# Tracing changes to a minibinder against a YacL family protein

The target was a YacL family protein from Oceanospirillaceae, or possibly one domain of it.

Target sequence: MDHEFWFEGRKPIASVGDDLAAFGIWLTDEIGDDLKHLRALITTTELLMEGGLRDYRWQGKSMLLQLTRQEADVSAHTLYQDEDLHLEDESLSIQDFDQQAACGIEDFHELLLAWKDFIAS

Starting binder sequence: SEEIFENEEEVLPEIDKVFEGLEKIVEENPELKFVFYIVELAVEAMDNILKRVKSEKLREEVKRIFMRKLAKLVRKMEEANDQ

Here is the predicted structure of the unmutated complex.
């Protein structure tokens, strides 16, 4: 999984390859430098890989993470289920979903470890 | 200097105390949405114990024991919610 990590000021930024760009956005916006949360997520991922947990779902502020024993998926979430708001148009018809990515669970685990090493350096 | 764990026999009671506490929290909060919180607490407790372990061999053993016990606890939560 090709990635680049850098700081813009004090803010850590991740970029992941074109088809996996949503993972970079998710790392940056949903995890950031929250090492405590990141370590718990790494451990949760390891539980999935070992069979101690079947799946895991985390709705962040703007993105949904879904993990199985085999795959990780991140998506920019539609507010469809959480929004009983008074919207004129249907959110699903407007959002053509160019902020979604999936990868194998092992690749996701490696990405999290790389992010941890980067922000702990 | 801080009191250091020298072997598994010394560290196991502390690990057991951690998991007794986590089991009580699970009993009070059995829904699967709390799995991540339980994992967070376990990782923090493990770190606190590891500060008192100098031997790299013993540190790896502590991590392995924690992961094994945590996996059992989380599996139990899943099974309870399957019913």
């Amino acid at each position: 999984m090709d990635h680049e990590f850098w700081f813009e000021g004090r803010k850590p930024i991740a970029s992941v390859g074109d088809d996996l760009a949503a993972f970079g956005i998710w790392l940056t916006d949903e995890i950031g430098d929250d090492l405590k949360h990141l370590r718990a997520l790494i451990t949760t991922t390891e539980l999935l890989m070992e069979g101690g947990l079947r799946d895991y779902r985390w709705q962040g502020k703007s993105m949904l993470l879904q993990l199985t024993r085999q795959e990780a998926d991140v998506s920019a979430h539609t507010l469809y289920q959480d929004e009983d708001l008074h919207l004129e148009d249907e959110s699903l018809s407007i959002q053509d979903f160019d902020q979604q990515a999936a990868c194998g669970i092992e690749d996701f685990h490696e990405l999290l470890l790389a992010w941890k090493d980067f922000i702990a350096s | 200097s801080e009191e250091i764990f020298e072997n598994e026999e010394e560290v196991l009671p502390e690990i057991d105390k951690v998991f007794e506490g986590l089991e009580k929290i699970v009993e009070e909060n059995p829904e699967l949405k709390f799995v991540f919180y339980i994992v967070e607490l376990a990782v923090e407790a493990m770190d606190n114990i590891l500060k008192r372990v100098k031997s790299e061999k013993l540190r790896e053993e502590v991590k392995r024991i924690f992961m094994r016990k945590l996996a059992k606890l989380v599996r139990k939560m899943e099974e309870a919610n399957d019913q």

All structures and binding outcomes here were computed, and none has been checked by experiment.

## F36M+V39F+R75W

In the binder's second helix, Phe36 lay against target His37, Ala40, Leu41 and Tyr56, and Val39 against target Ala40 and Thr43. In its third helix, Arg75 grazed target Gly51 and Gly52. With F36M+V39F+R75W, predicted binding was much weaker. The mutant could not be placed reliably on the target. Crowding by the new rings was plausible, but no single change could be blamed.

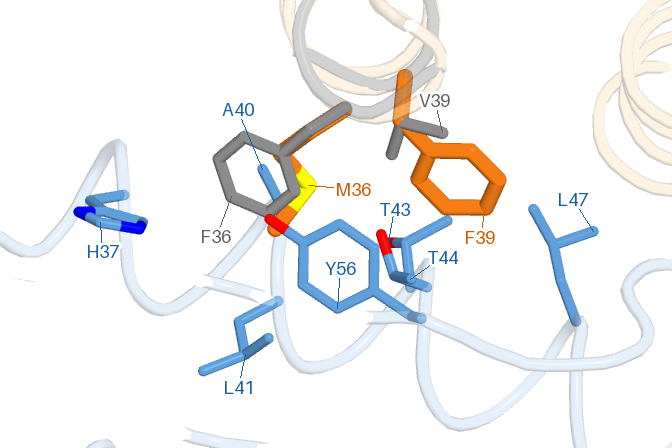
F36M and V39F overlaid on the earlier pose near target His37, Ala40, Thr43 and Tyr56, with old side chains gray, new ones orange and target residues blue. These views use one predicted model apiece and draw its polar contacts as dashes; the text follows the consensus of the predictions, so the two can differ.

## V39L+E44F+A71Y

This mutant replaced binder Val39, beside target Ala40 and Thr43; Glu44, salt-bridged to target Lys36; and Ala71, which skimmed target Leu47 and Gly52. It was far inferior to the starting design by the score. The binder shifted to another pose, with Phe44 against target Asp55, Tyr56 and Arg57, while its Leu39 and Tyr71 found no consistent partners. Exchanging a charge for a hydrophobic ring may have encouraged the move.

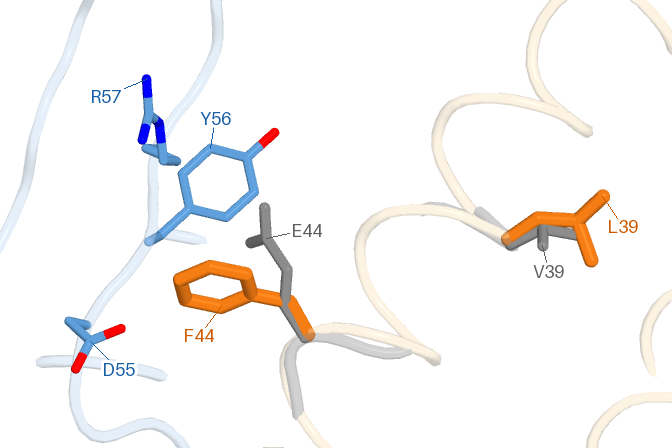
E44F and V39L with target Asp55, Tyr56 and Arg57, the old binder superimposed on the mutant's pose.

## V35A+V39Q+V43L

Three binder valines changed together: Val35 had touched target Leu53, Val39 target Ala40 and Thr43, and Val43 target Arg39 and Thr43. The combination was predicted to be strongly deleterious. No dependable complex emerged. Shrinking one valine, making another polar and enlarging the last probably spoiled the helix's hydrophobic face.

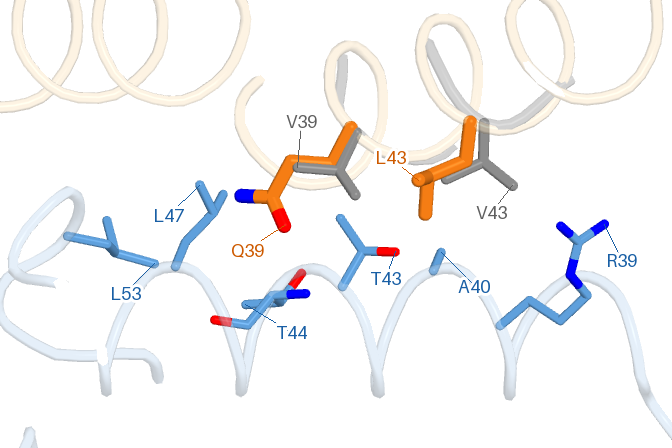
V39Q and V43L on the earlier pose, beside target Arg39, Ala40 and Thr43.

## V39I

Binder Val39, resting on Ala40 and Thr43 of the target helix, became isoleucine. Predicted binding was stronger, and V39I became the working design. Ile39 kept both contacts and also reached target Thr44 and Leu47. Isoleucine retains valine's branch at the beta carbon, next to the backbone, and adds one carbon, so it probably filled spare room without disturbing the existing fit.

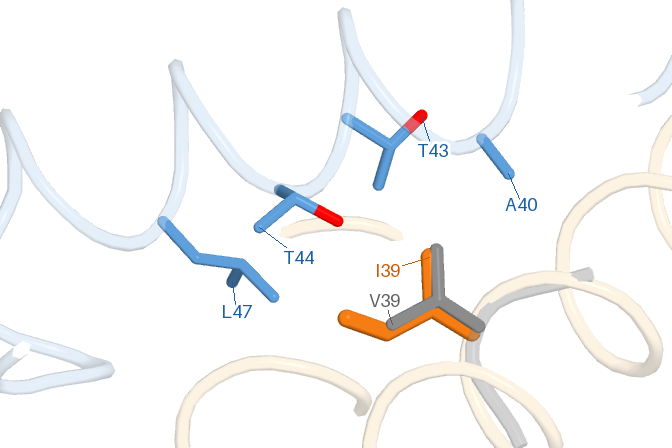
V39I among target Ala40, Thr43, Thr44 and Leu47.

## D47L+M67T+D82Y

Binder Asp47 and Asp82 formed salt bridges with target Arg39 and Arg54, respectively, while binder Met67 lay along target Thr43, Glu46 and Leu47. D47L+M67T+D82Y was expected to hurt badly. All three replacements made only glancing contacts, and binder Val43 lost target Arg39, although binder Glu44 settled against target Lys36. Losing both charge pairs along with methionine's reach was the likely cost.

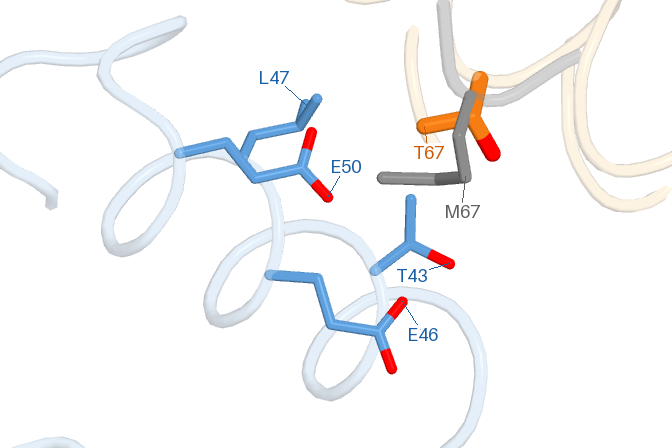
M67T beside target Thr43, Glu46, Leu47 and Glu50.

## I39N+E40V+D47W

These changes replaced binder Ile39, seated against target Ala40, Thr43, Thr44 and Leu47; Glu40, which brushed target Ala40; and Asp47, the partner of target Arg39. Predicted binding fell far below that of the working design. The mutant's placement was uncertain. A polar amide at a hydrophobic contact and the removal of an acid could both have contributed.

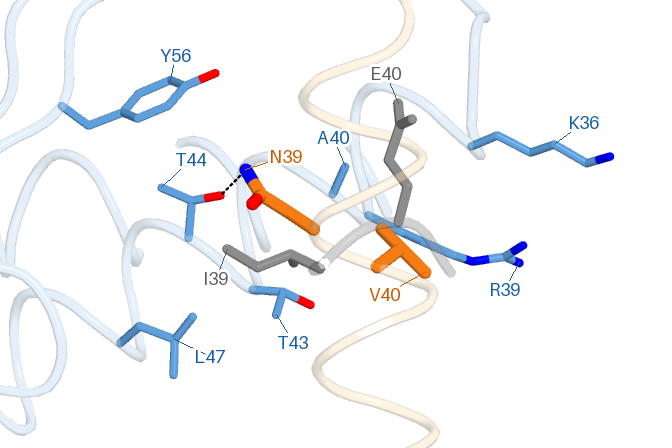
I39N and E40V near target Lys36, Ala40, Thr43 and Leu47.

## V43L+D47N+L70N

Binder Val43 touched target Arg39 and Thr43, Asp47 paired with that same arginine, and binder Leu70 leaned on target Leu47. By the score, V43L+D47N+L70N was greatly inferior. It gave no trustworthy arrangement to inspect. Asparagine offers neither aspartate's charge nor leucine's greasy surface, so both helices may have lost their grip.

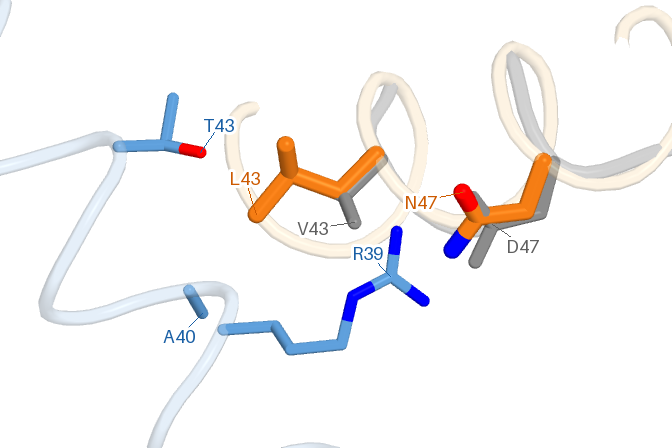
V43L and D47N overlaid on the earlier pose with target Arg39, Ala40 and Thr43.

## F36I+A71N+V74N

This mutant altered binder Phe36, nestled among target His37, Ala40, Leu41 and Tyr56; Ala71, just within reach of target Leu47 and Gly52; and Val74, against target Leu53. The changes were predicted to be highly deleterious. Binder Ile36 kept only target Ala40 and Tyr56, both asparagines made faint contacts, and target Leu53 lost its packing with binder positions 74 and 78. Reduced hydrophobic coverage at two patches probably explained the decline.

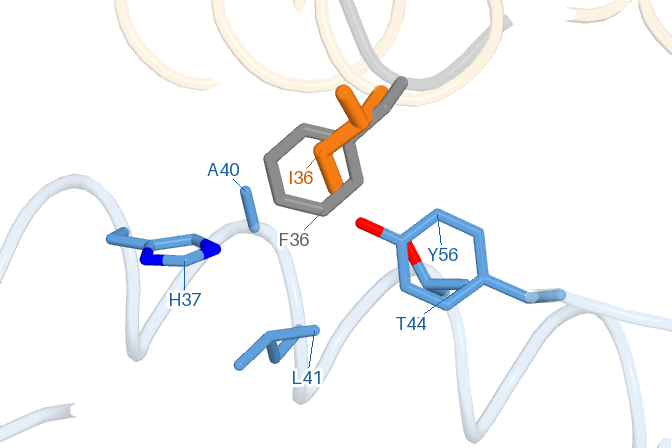
F36I with target His37, Ala40, Leu41 and Tyr56.

## V35I+I39S+M46W

Binder Val35 and Met46 only grazed target Leu53 and Arg39, respectively, whereas binder Ile39 sat firmly on the target helix. Predicted binding was much weaker after V35I+I39S+M46W. No reliable binding mode was found. Small, polar serine seemed a poor substitute for isoleucine, though the bulky tryptophan could also have interfered.

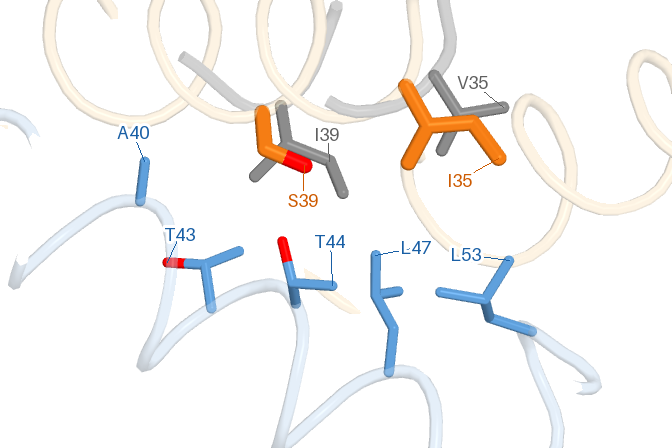
I39S and V35I near target Ala40, Thr43, Leu47 and Leu53.

## E40N

Binder Glu40, in marginal contact with target Ala40, became asparagine. This single change was expected to hurt, and the working design still carried only V39I. Binder Asn40 lightly brushed target Lys36 and Ala40. Such similar contacts did not explain the loss.

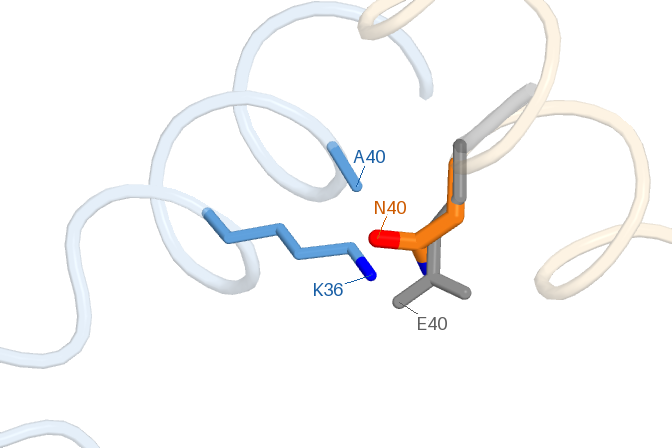
E40N beside target Lys36 and Ala40.

## E44D+D47E+M67L

In the working design, Glu44 only skimmed target Lys36, Asp47 was salt-bridged to target Arg39, and Met67 touched target Thr43, Glu46 and Leu47. E44D+D47E+M67L was superior by the score, and all three changes were carried forward.

Binder Glu47 kept the salt bridge and also lay against target Arg39. Binder Leu67 contacted target Glu46, Leu47 and Glu50, while Asp44 stayed at the fringe of target Lys36. Each change preserved chemical character while adjusting length or shape. Glutamate's extra reach may have helped, but its contribution was not isolated.

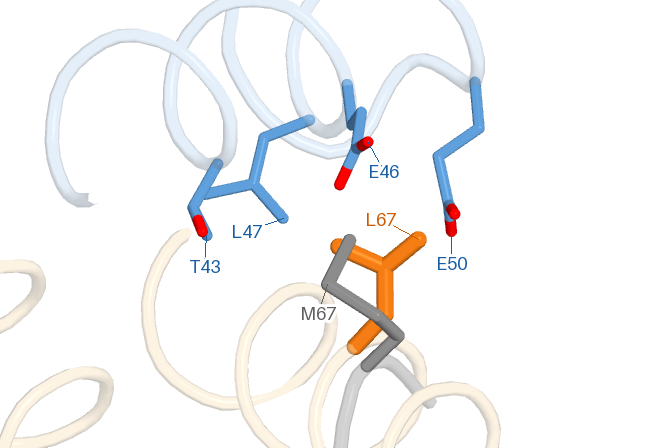
M67L among target Thr43, Glu46, Leu47 and Glu50.

## I39L+E47R+R75L

Here the binder exchanged Ile39, on the target helix; Glu47, paired with target Arg39; and Arg75, at the edge of target Gly51 and Gly52. The mutant was predicted to bind far more weakly. Its position on the target was unresolved. Arginine facing arginine would be expected to repel, and leucine, which branches farther out than isoleucine, may have fitted poorly.

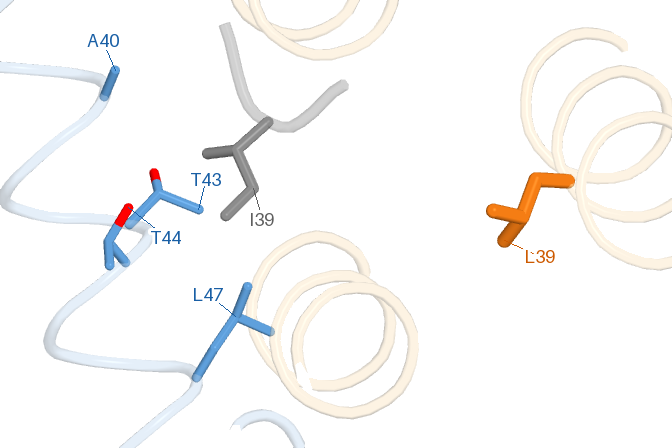
I39L on the earlier pose, facing target Ala40, Thr43, Thr44 and Leu47.

## E40F+A71Y+E78Q

Binder Glu40 made scant contact with target Ala40, as did binder Ala71 with target Leu47, Glu50 and Gly52. Binder Glu78 touched target Leu53 and Arg54, forming a salt bridge with the arginine and a hydrogen bond to its backbone. E40F+A71Y+E78Q was predicted to be beneficial and entered the working design.

Phe40 now covered target Lys36, His37 and Ala40, and Tyr71 spread over target Leu47, Glu50, Gly51 and Gly52. Gln78 retained the packing and backbone hydrogen bond with target Arg54 but gave up the salt bridge and target Leu53. Elsewhere in the binder, Val35 closed onto target Leu53, Arg75 hydrogen-bonded to the backbone of target Gly51, and Leu67 lost its packing with target Glu46 and Glu50.

The rings probably buried enough previously unused surface to outweigh the losses; glycines, lacking side chains, leave room for a ring to approach. A71Y had also appeared in a much inferior mutant, a reminder that a combined outcome cannot be assigned to each change.

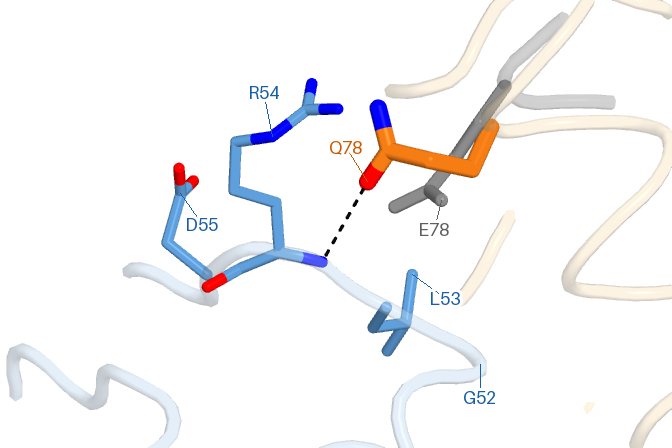
E78Q beside target Gly52, Leu53, Arg54 and Asp55.

## D44E

Binder Asp44, by now salt-bridged to target Lys36, was returned to glutamate. The change was predicted to be about neutral, so the working design kept Asp44. Glu44 maintained the bridge and added packing against the lysine, while binder Arg75 lost its hydrogen bond to target Gly51. These effects may have cancelled, and either acid appeared adequate.

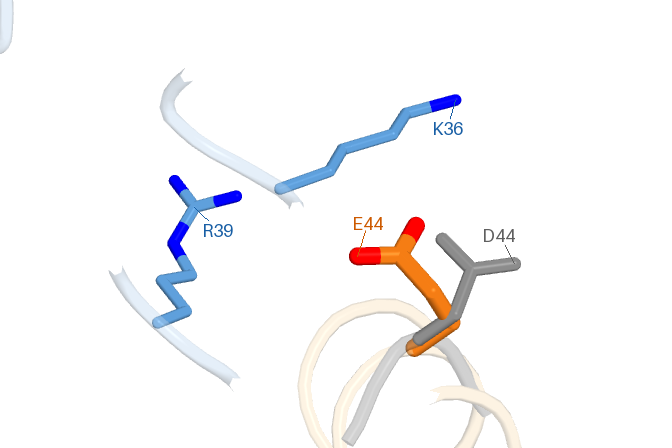
D44E with target Lys36 and Arg39.

## F36S+I39L+E47G

This mutant replaced binder Phe36, against target His37, Ala40, Leu41 and Tyr56; Ile39, against the target helix; and Glu47, bridged to target Arg39. The combination was expected to hurt severely. No convincing complex was obtained. Removing a ring and a charge pair probably stripped away important contacts, and glycine may also have loosened the binder's helix.

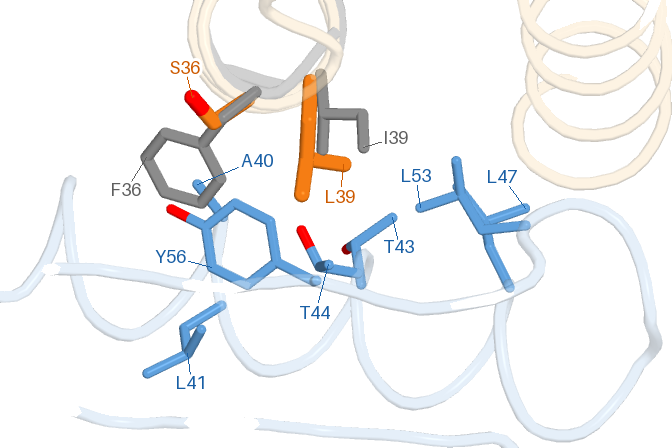
F36S and I39L overlaid on the earlier pose near target Ala40, Leu41, Leu47 and Tyr56.

## I39L+D44N+Q78K

Binder Ile39 touched target Ala40, Thr43, Thr44 and Leu47, Asp44 paired with target Lys36, and Gln78 hydrogen-bonded to the backbone of target Arg54. With I39L+D44N+Q78K, the design was far inferior by the score. It docked differently: Leu39 and Lys78 had no lasting contacts, while Asn44 touched target Leu53 and hydrogen-bonded to the side chain and backbone of target Asp55. An altered shape at binder position 39, a lost acid and a positive charge near target Arg54 could each have disfavored the earlier pose.

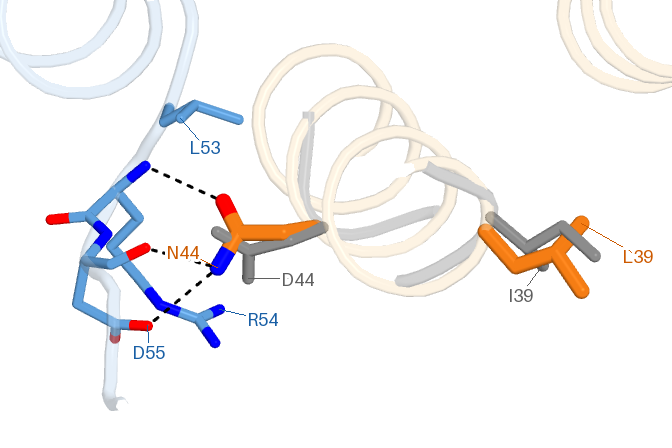
I39L and D44N with target Leu53, Arg54 and Asp55, the old binder superimposed on the mutant's pose.

## V39I+E40F+E44D+D47E+M67L+A71Y+E78Q

The best design overall combined these seven changes. Its predicted binding was much stronger than the starting design's, and its interface was modeled with confidence.

Final binder sequence: SEEIFENEEEVLPEIDKVFEGLEKIVEENPELKFVFYIIFLAVDAMENILKRVKSEKLREEVKRIFLRKLYKLVRKMQEANDQ

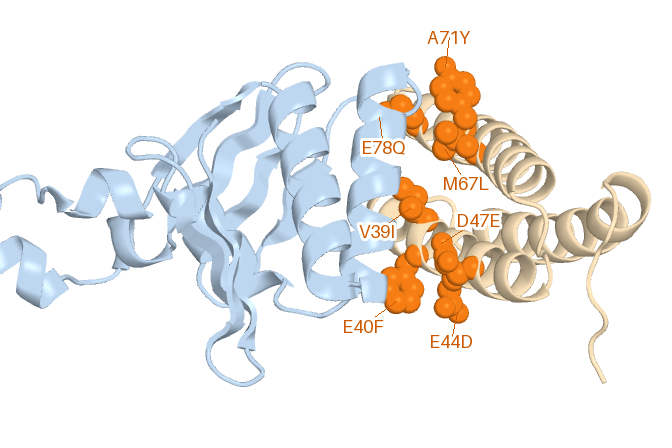
The whole final complex, with the target pale blue, the binder pale orange and side chains that differ from the start as orange spheres.

## What this target wants from a binder

The predictions favored a hydrophobic binder face along the target helix, with Phe36 reaching target Leu41 and Tyr56, Val43 beside target Thr43, and Ile39 extending to target Leu47. V39I was the only improvement demonstrated in isolation; support for the other choices came from contacts and combined changes. Binder Leu67, Leu70 and Val74 surrounded target Leu47, while Val35 and Val74 covered target Leu53. Aromatic rings at binder positions 40 and 71 broadened this face.

Around it, the predictions favored acids opposite the target's basic residues: aspartate or glutamate at binder position 44 for target Lys36, Glu47 for target Arg39, and Asp82 for target Arg54. Binder Arg75 and Gln78 supplied hydrogen bonds to the backbone of the target loop, and position 78 did not appear to need a charge.

The predictions disfavored asparagine at binder position 40, as well as combinations that put small or polar residues into the hydrophobic face, removed the acid at binder position 47, or set positive charges opposite target arginines. Every mutant with anything other than valine or isoleucine at binder position 39 fared far worse, even with leucine. Other changes always accompanied those substitutions, but a beta-branched hydrophobic side chain remained the best-supported choice there.